User: The target is a transcriptional regulator from Actinomycetes.

Target sequence: MSPSVGKANRDKGARAELAVVKWLRDNGWPGAERAIATGHRSRIRERADLGDITGTPGLVWQVTDRGDIEQLAVMTRRLAETDAQRAAAHADYGFLVQRRRGAADPGKWWVHLGGLNFALLTRVEPPMFEGFVRLALSDLTRLLHRAGYGTPATSEENR

Starting binder: MSDEEFKEEIEEIKDEILEKVEKVAKGDEEKKKAAELVRKKMEAVVANPDIPFEFILPPSPQLQDLFDEEEERVDEVRRRRR

A model of the two together, with the target as the first chain:
Amino acid sequence: MSPSVGKANRDKGARAELAVVKWLRDNGWPGAERAIATGHRSRIRERADLGDITGTPGLVWQVTDRGDIEQLAVMTRRLAETDAQRAAAHADYGFLVQRRRGAADPGKWWVHLGGLNFALLTRVEPPMFEGFVRLALSDLTRLLHRAGYGTPATSEENR
Amino acid sequence: MSDEEFKEEIEEIKDEILEKVEKVAKGDEEKKKAAELVRKKMEAVVANPDIPFEFILPPSPQLQDLFDEEEERVDEVRRRRR
């Protein structure tokens, strides 16, 4: 018998992913959806992992609700996984979104990315640095819109 | 606060923090890495004054208080900018 704890953990992870999908749909990516491979259960986990969310051209997303992400070794591994997903998808950027305890609004959740990707996105070109950048998803969304990603809300036409 | 005034205040913070890095860092390699990080962070702050962000760095106990001071001072300048 599968323990009920395992199912509850899967449900919590799926809720975090759906929350980010909803944020993206509301903020410039109306086609965003979870990367669920229907009908491929027996072999899907062996295919190239392209992240947790689809429908965001040029961008890859991994979402976590685990607290151990704040350990440096765990963060390093997850960001390397995110970059592999980006490369496999032929995307421009990859992001690791962390649900924050006590924050129901996904716009306040943390997004992590390597410093080089942040520099390229913000058009600051450092030669090299170690470490990671953390910012809120709402703030990242503003940077992405400035860089030409996403569909801004259509202004009402007066004709 | 004008963009030029903002840049000037960020440059003052940068220069003061770099001077403290010279005193606090242990060895030439740590000095060079810390100084590069400070300069690149401040460049990103000036280029994107309305976007708060943090660098998450490997632990450096001797530099941690200095980087905490840096972040607090930058945040205060951002608050005054609006």

Every structure here, and every gain, loss or lack of change, is a computational estimate rather than a measurement.

What happens in the first round, with binder substitutions K33E and A47P?

Advisor: In the binder's second helix, Lys33 forms a salt bridge with target Glu130, and Ala47 grazes target Val124. Predicted affinity falls sharply, so the starting binder remains the working design. The variant has no reliable placement on the target. Charge reversal may repel Glu130 and proline may disrupt the helix, but their effects cannot be separated.

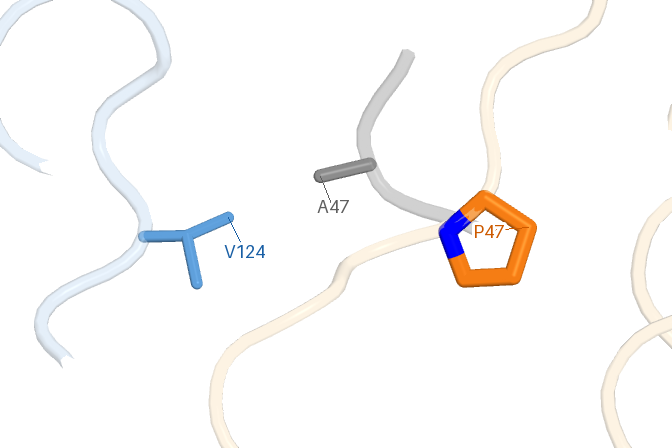
A47P near target Val124, overlaid on the earlier design's pose, with the old side chain gray, the new one orange and target residues blue. Dashes in these pictures mark polar contacts in a single prediction; the text follows the consensus of the predictions, so the two can differ.

User: What about F53P with P58L?

Advisor: Both sit in binder loops. Phe53 rests against target Phe118 and Val133, while Pro58 brushes target Leu72 and Glu130. The pair brings a large decrease in predicted affinity and is dropped. No convincing binding arrangement emerges, perhaps because a hydrophobic patch loses its aromatic partner, though P58L may contribute.

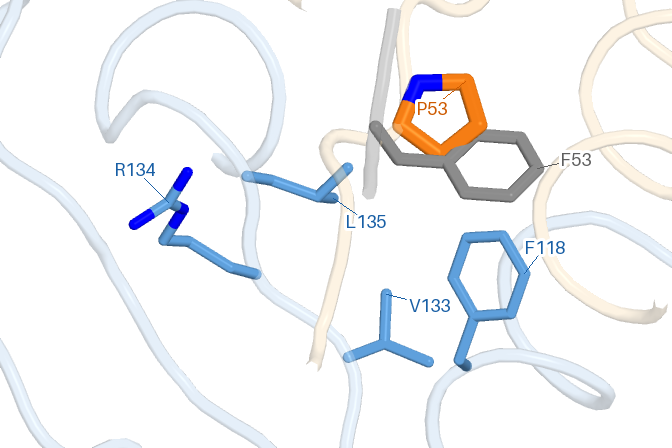
F53P with target Phe118, Val133, Arg134 and Leu135.

User: What does S60N do?

Advisor: Ser60, in a binder loop, makes no lasting contact with the target. Predicted affinity is essentially unchanged, and serine stays. Asparagine finds no steady partner either, which probably explains the indifference.

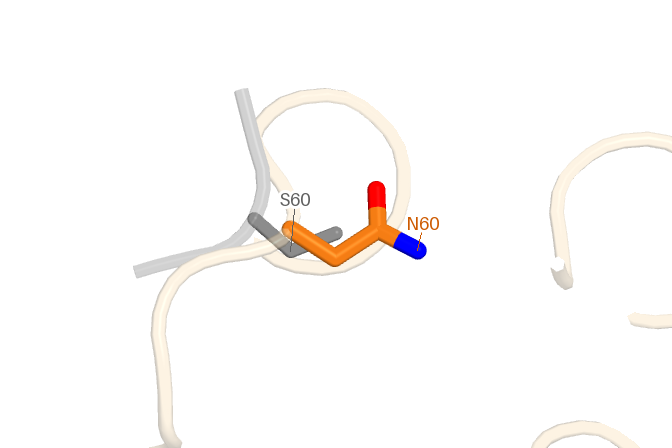
S60N, with no target residue close enough to draw.

User: And L37F together with F53S?

Advisor: Leu37, in the binder's second helix, lies against target Phe129, and binder Phe53 covers target Phe118 and Val133. Predicted affinity decreases, so neither is kept. Phe37 still meets Phe129, but Ser53 reaches only Phe118, and binder Ile56 loses contact with target Arg134. A small polar serine likely covers the patch poorly, although this round does not isolate it.

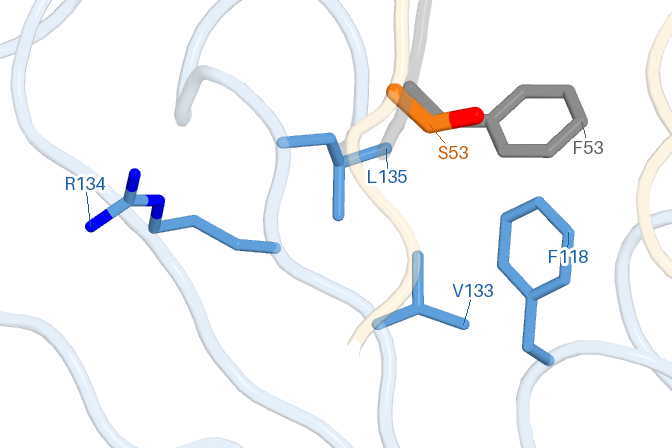
F53S beside target Phe118, Val133, Arg134 and Leu135.

User: How do A47K and F67I fare?

Advisor: Binder Ala47 only skims target Val124, and Phe67, in the binder's third helix, has no steady target contact. Predicted affinity rises, and both enter the working design. Lys47 hydrogen-bonds to the backbone of target Arg123, binder Lys40 gains contact with Val124, and Ile67 stays off the interface. Lysine's long reach to a backbone carbonyl is a plausible reason, but F67I could also matter.

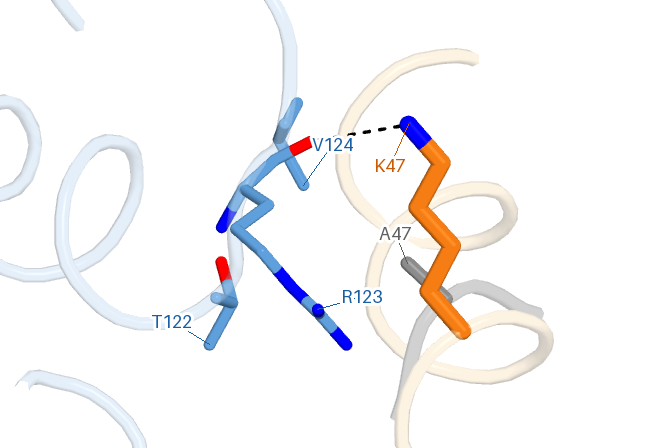
A47K with target Thr122, Arg123 and Val124.

User: What follows from E43Y?

Advisor: Glu43, in the binder's second helix, leans on target Val124. With tyrosine, predicted affinity falls, so glutamate stays. Tyr43 still touches Val124, and binder Asn48 gains a hydrogen bond to target Arg146. However, binder Lys47 and Asn48 lose their respective bonds to the backbone of target Arg123 and Thr122. The bulky ring may nudge the helix away from that stretch.

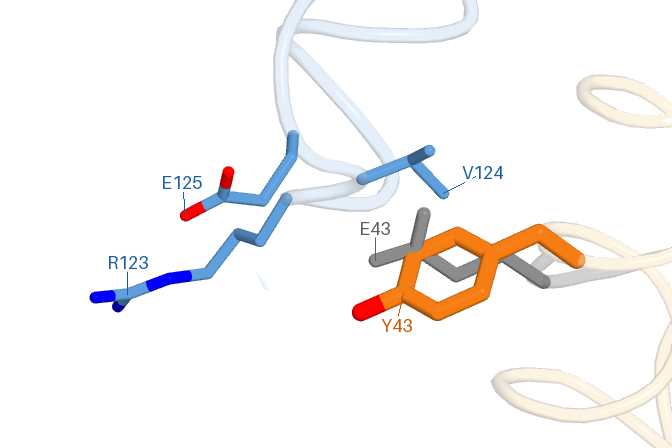
E43Y alongside target Arg123, Val124 and Glu125.

User: What about A44K plus I51F?

Advisor: Ala44, in the binder's second helix, lightly touches target Phe118, Thr122 and Val124. Binder loop residue Ile51 nestles against Asp139, Arg142, Leu143 and Arg146 on a target helix. Predicted affinity falls steeply, and the pair is discarded. There is no dependable pose to inspect, but either larger side chain could crowd its site, and lysine would bring charge to a largely nonpolar spot.

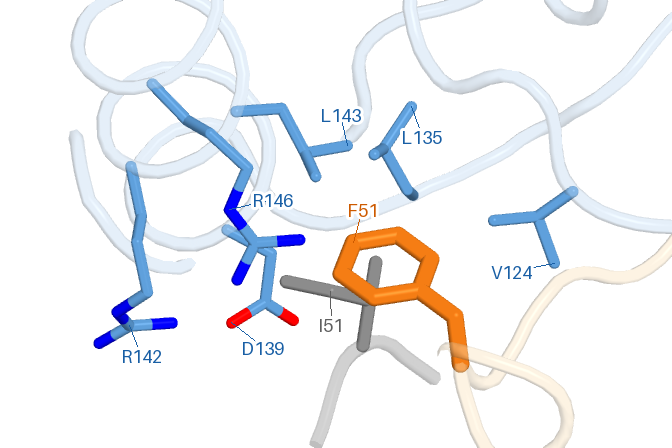
I51F among target Val124, Leu135, Asp139, Arg142, Leu143 and Arg146.

User: And D50H with F53E?

Advisor: Binder loop residue Asp50 forms salt bridges with target Arg142 and Arg146, and its backbone hydrogen-bonds to Arg142. Binder Phe53 sits on target Phe118 and Val133. Predicted affinity decreases greatly, leaving the working design as it is. The variant cannot be placed with confidence. Histidine likely weakens the charge pairing, while glutamate would put a charge against hydrophobic residues, and either could be responsible.

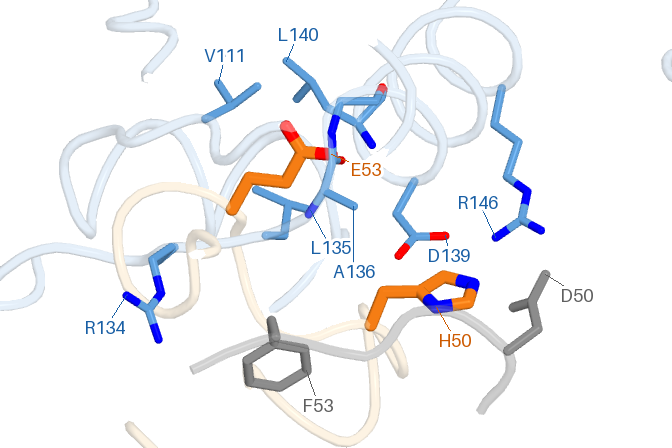
F53E and D50H overlaid on the earlier design's pose, with target residues including Arg134, Leu135, Asp139 and Arg146.

User: What comes of E36R and F53L?

Advisor: Glu36, in the binder's second helix, just reaches target Pro127, while binder Phe53 contacts target Phe118 and Val133. There is a large fall in predicted affinity, and both are set aside. No trustworthy complex is available to explain it. Leucine may fit less well than an aromatic ring despite being hydrophobic, or the charge reversal at position 36 may be costly.

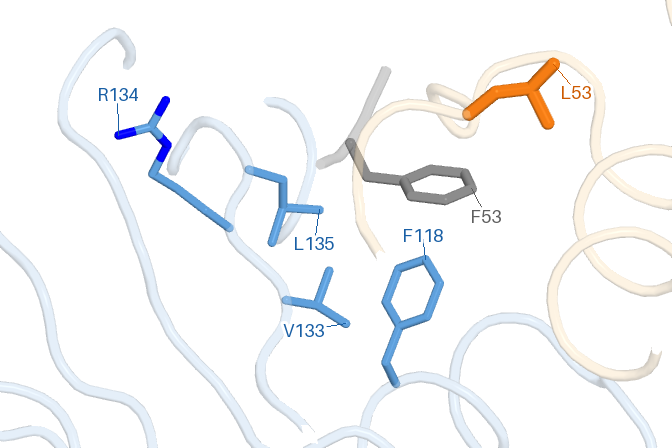
F53L overlaid on the earlier design's pose, near target Phe118, Val133, Arg134 and Leu135.

User: What does A44L do alone?

Advisor: Binder Ala44 makes only glancing contact with target Phe118, Thr122 and Val124. Predicted affinity decreases, and alanine is retained. Leu44 presses against target Phe118, Ala119 and Val124, and binder Lys47 now touches Val124 too. Yet the hydrogen bonds from binder Lys47 and Asn48 to the target backbone disappear. A small residue here probably lets the helix approach closely, which also fits the A44K round.

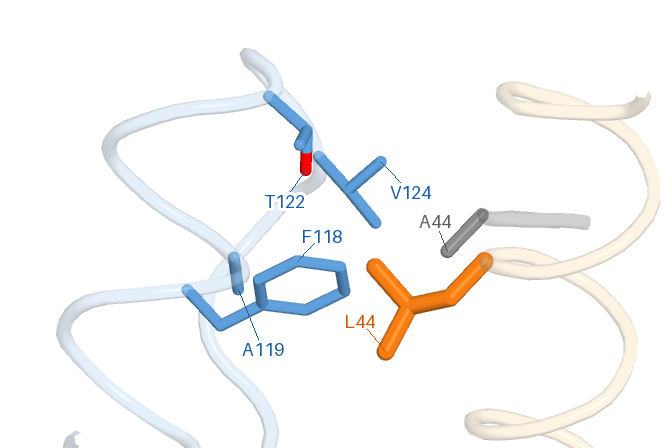
A44L with target Phe118, Ala119, Thr122 and Val124.

User: How about F53K with I56A?

Advisor: Binder Phe53 lies on target Phe118 and Val133. Ile56, in the binder's strand, pairs backbone to backbone with target Phe132 and rests against it and target Arg134. Predicted affinity falls a long way, so neither is adopted. The binding arrangement becomes uncertain, plausibly because two substantial hydrophobic side chains are lost at once.

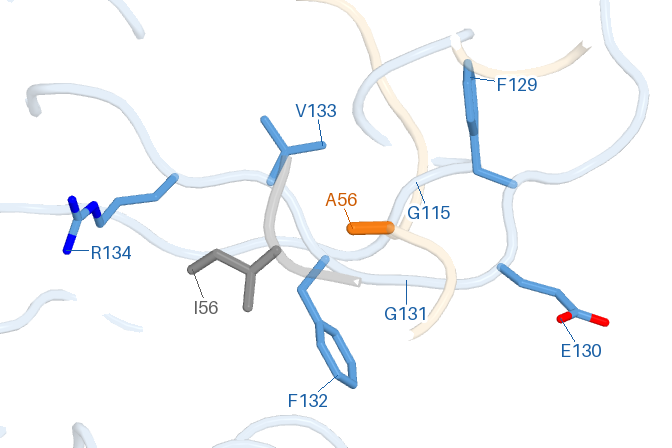
I56A overlaid on the earlier design's pose, with target residues including Phe132, Val133 and Arg134.

User: What happens with L37Y and N48T?

Advisor: Binder Leu37 touches target Phe129. Asn48, in a binder loop, sits against target Thr122 and hydrogen-bonds to its backbone. The result is a decrease in predicted affinity, and the pair is left out. Tyr37 keeps the Phe129 contact, while Thr48 touches target Thr122 and Leu143 without the hydrogen bond. That loss might matter, or an aromatic residue might suit position 37 poorly.

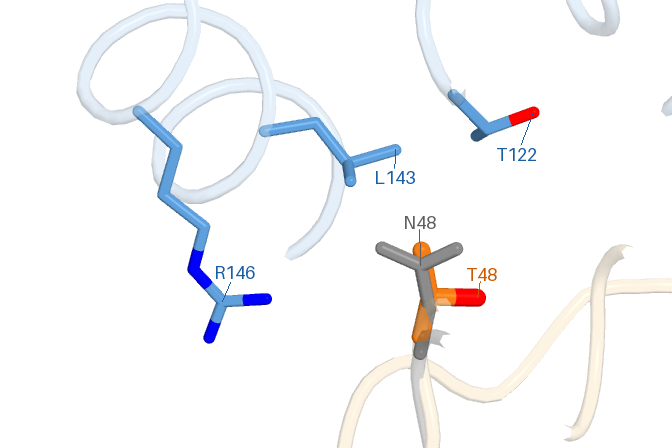
N48T near target Thr122, Leu143 and Arg146.

User: And K47Q combined with P59L?

Advisor: Binder Lys47 bonds to the backbone of target Arg123, and binder loop residue Pro59 rests on target Leu72. Predicted affinity falls, so the working design stands. Gln47 merely brushes target Thr122, Arg123 and Val124, and Leu59 has no lasting partner. Glutamine may be too short to make lysine's bond, but both positions lose an interaction.

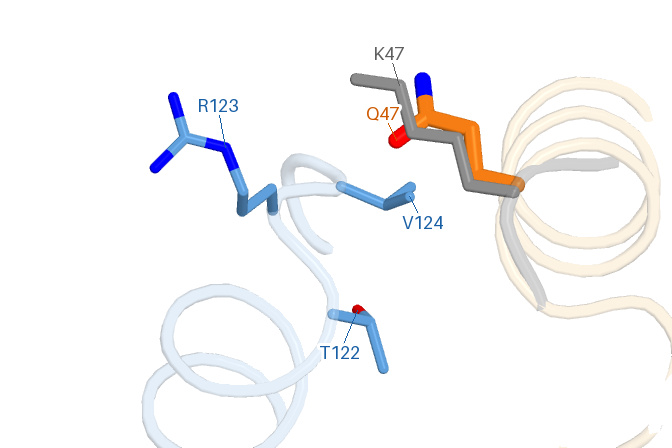
K47Q beside target Thr122, Arg123 and Val124.

User: What about K40S?

Advisor: Lys40, in the binder's second helix, lies across target Val124, Pro127 and Phe129 and hydrogen-bonds to the backbone of target Glu125. Predicted affinity holds about level, and lysine stays. Ser40 preserves the Glu125 bond and Pro127 contact, which may be enough. Meanwhile, binder Asn48 trades its interactions with target Thr122 for contact with target Leu143 and a bond to target Arg146, suggesting that its Thr122 bond is replaceable.

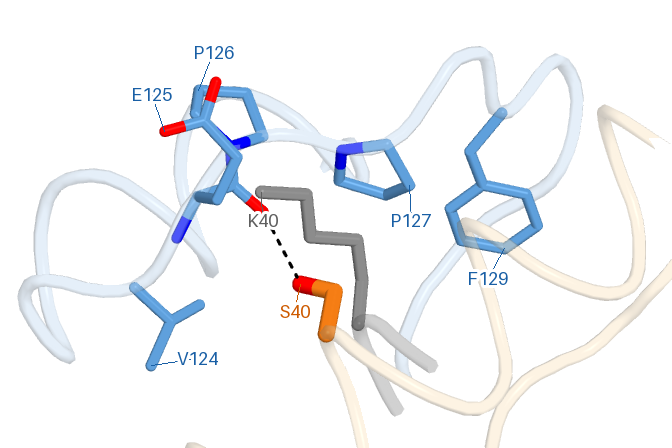
K40S with target Val124, Glu125, Pro126, Pro127 and Phe129.

User: What does P59K do?

Advisor: Binder Pro59 lies against target Leu72. Predicted affinity increases, and Lys59 joins the working design. It only grazes target Glu130, and binder Lys40 loses its bond to target Glu125, so the contacts do not explain the gain. Attraction to the acidic Glu130 is one possibility, something leucine at this position could not offer.

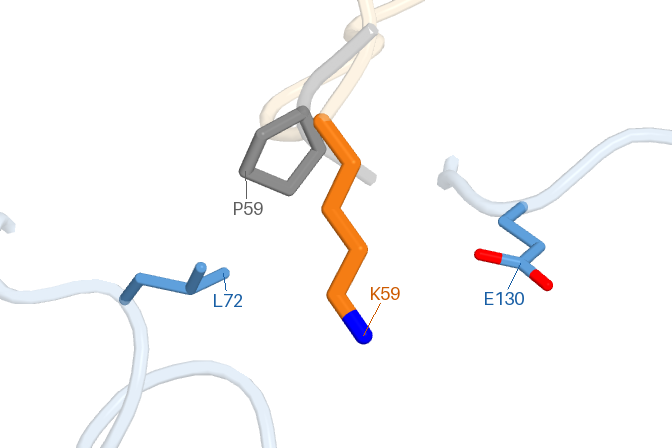
P59K near target Leu72 and Glu130.

User: How do P52G and D65E fare?

Advisor: Binder loop residue Pro52 touches target Asp139, while Asp65, in the binder's third helix, has no steady target partner. Predicted affinity rises, and both are carried forward. The backbone of Gly52 hydrogen-bonds to Asp139, and Glu65 stays out of contact. Binder Lys40 leaves target Val124 to touch target Pro126 and bond to its backbone, and binder Ala44 settles against target Thr122. Binder Ile51 and Phe53 lose contact with target Arg146 and Val133, respectively. Glycine has the backbone NH that proline lacks, a likely advantage beside a carboxylate, though the two substitutions are not tested apart.

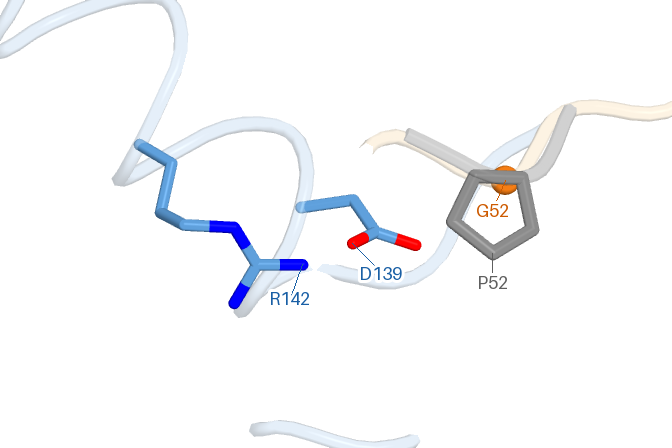
P52G with target Asp139 and Arg142.

User: And N48Y?

Advisor: Binder Asn48 touches target Thr122 and bonds to its backbone. Predicted affinity decreases, so asparagine stays. Tyr48 keeps both interactions and adds target Leu143, while binder Glu36 and Lys40 gain contact with target Pro127 and Val124, respectively. However, binder Lys47 switches its hydrogen bond from target Arg123 to Thr122, Lys40 loses its bond to target Pro126, and binder Ala44 comes off Thr122. Accommodating the ring seems to unsettle its neighbors.

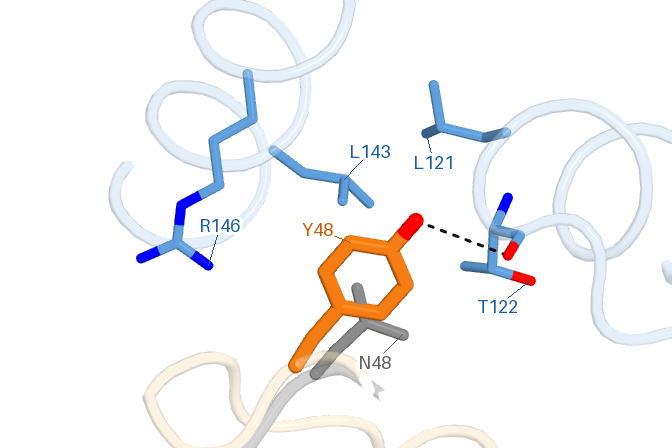
N48Y among target Leu121, Thr122, Leu143 and Arg146.

User: Which design is best overall?

Advisor: It is the working design carrying A47K, P52G, P59K, D65E and F67I. Its predicted affinity is far above that of the starting binder, and its interface is modelled with confidence.

Final sequence: MSDEEFKEEIEEIKDEILEKVEKVAKGDEEKKKAAELVRKKMEAVVKNPDIGFEFILPKSPQLQELIDEEEERVDEVRRRRR

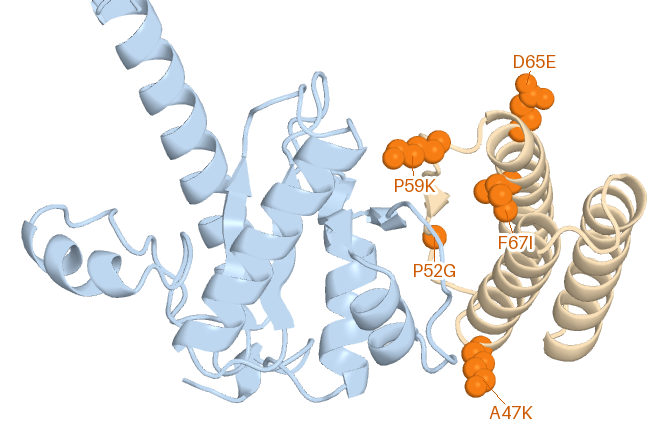
The whole final complex, with the target pale blue, the binder pale orange and side chains that differ from the start as orange spheres.

User: What does this target want from a binder?

Advisor: The predictions favor a short strand paired with the target's own, supported by hydrophobic side chains. Binder Glu54 and Ile56 make backbone bonds to target Arg134 and Phe132, and Glu54 adds a salt bridge to Arg134. Binder Leu37, Phe53, Phe55 and Leu57 together cover target Phe118, Phe129 and Val133.

Against the target helix bearing Asp139, Arg142 and Arg146, the favored binder loop offers acidic Asp50, aliphatic Ile51 and the free backbone NH of Gly52. Along target Thr122 to Pro127, the binder presents small Ala44, Glu43 against target Val124, and hydrogen-bond donors at 40, 47 and 48, with serine tolerated at 40. Lysine is also favored at binder position 59, which in the final model joins Pro58 against target Leu72.

The predictions argue against bulky replacements at binder positions 43, 44 and 48, each of which costs Lys47 its bond to target Arg123. They also suggest keeping Phe53, since predicted affinity falls whenever it is replaced, though always alongside another substitution. With the same caveat, they disfavor proline in the second helix, charge reversals at 33 and 36, aromatic rings at 37 and 51, and giving up Asp50 or Ile56.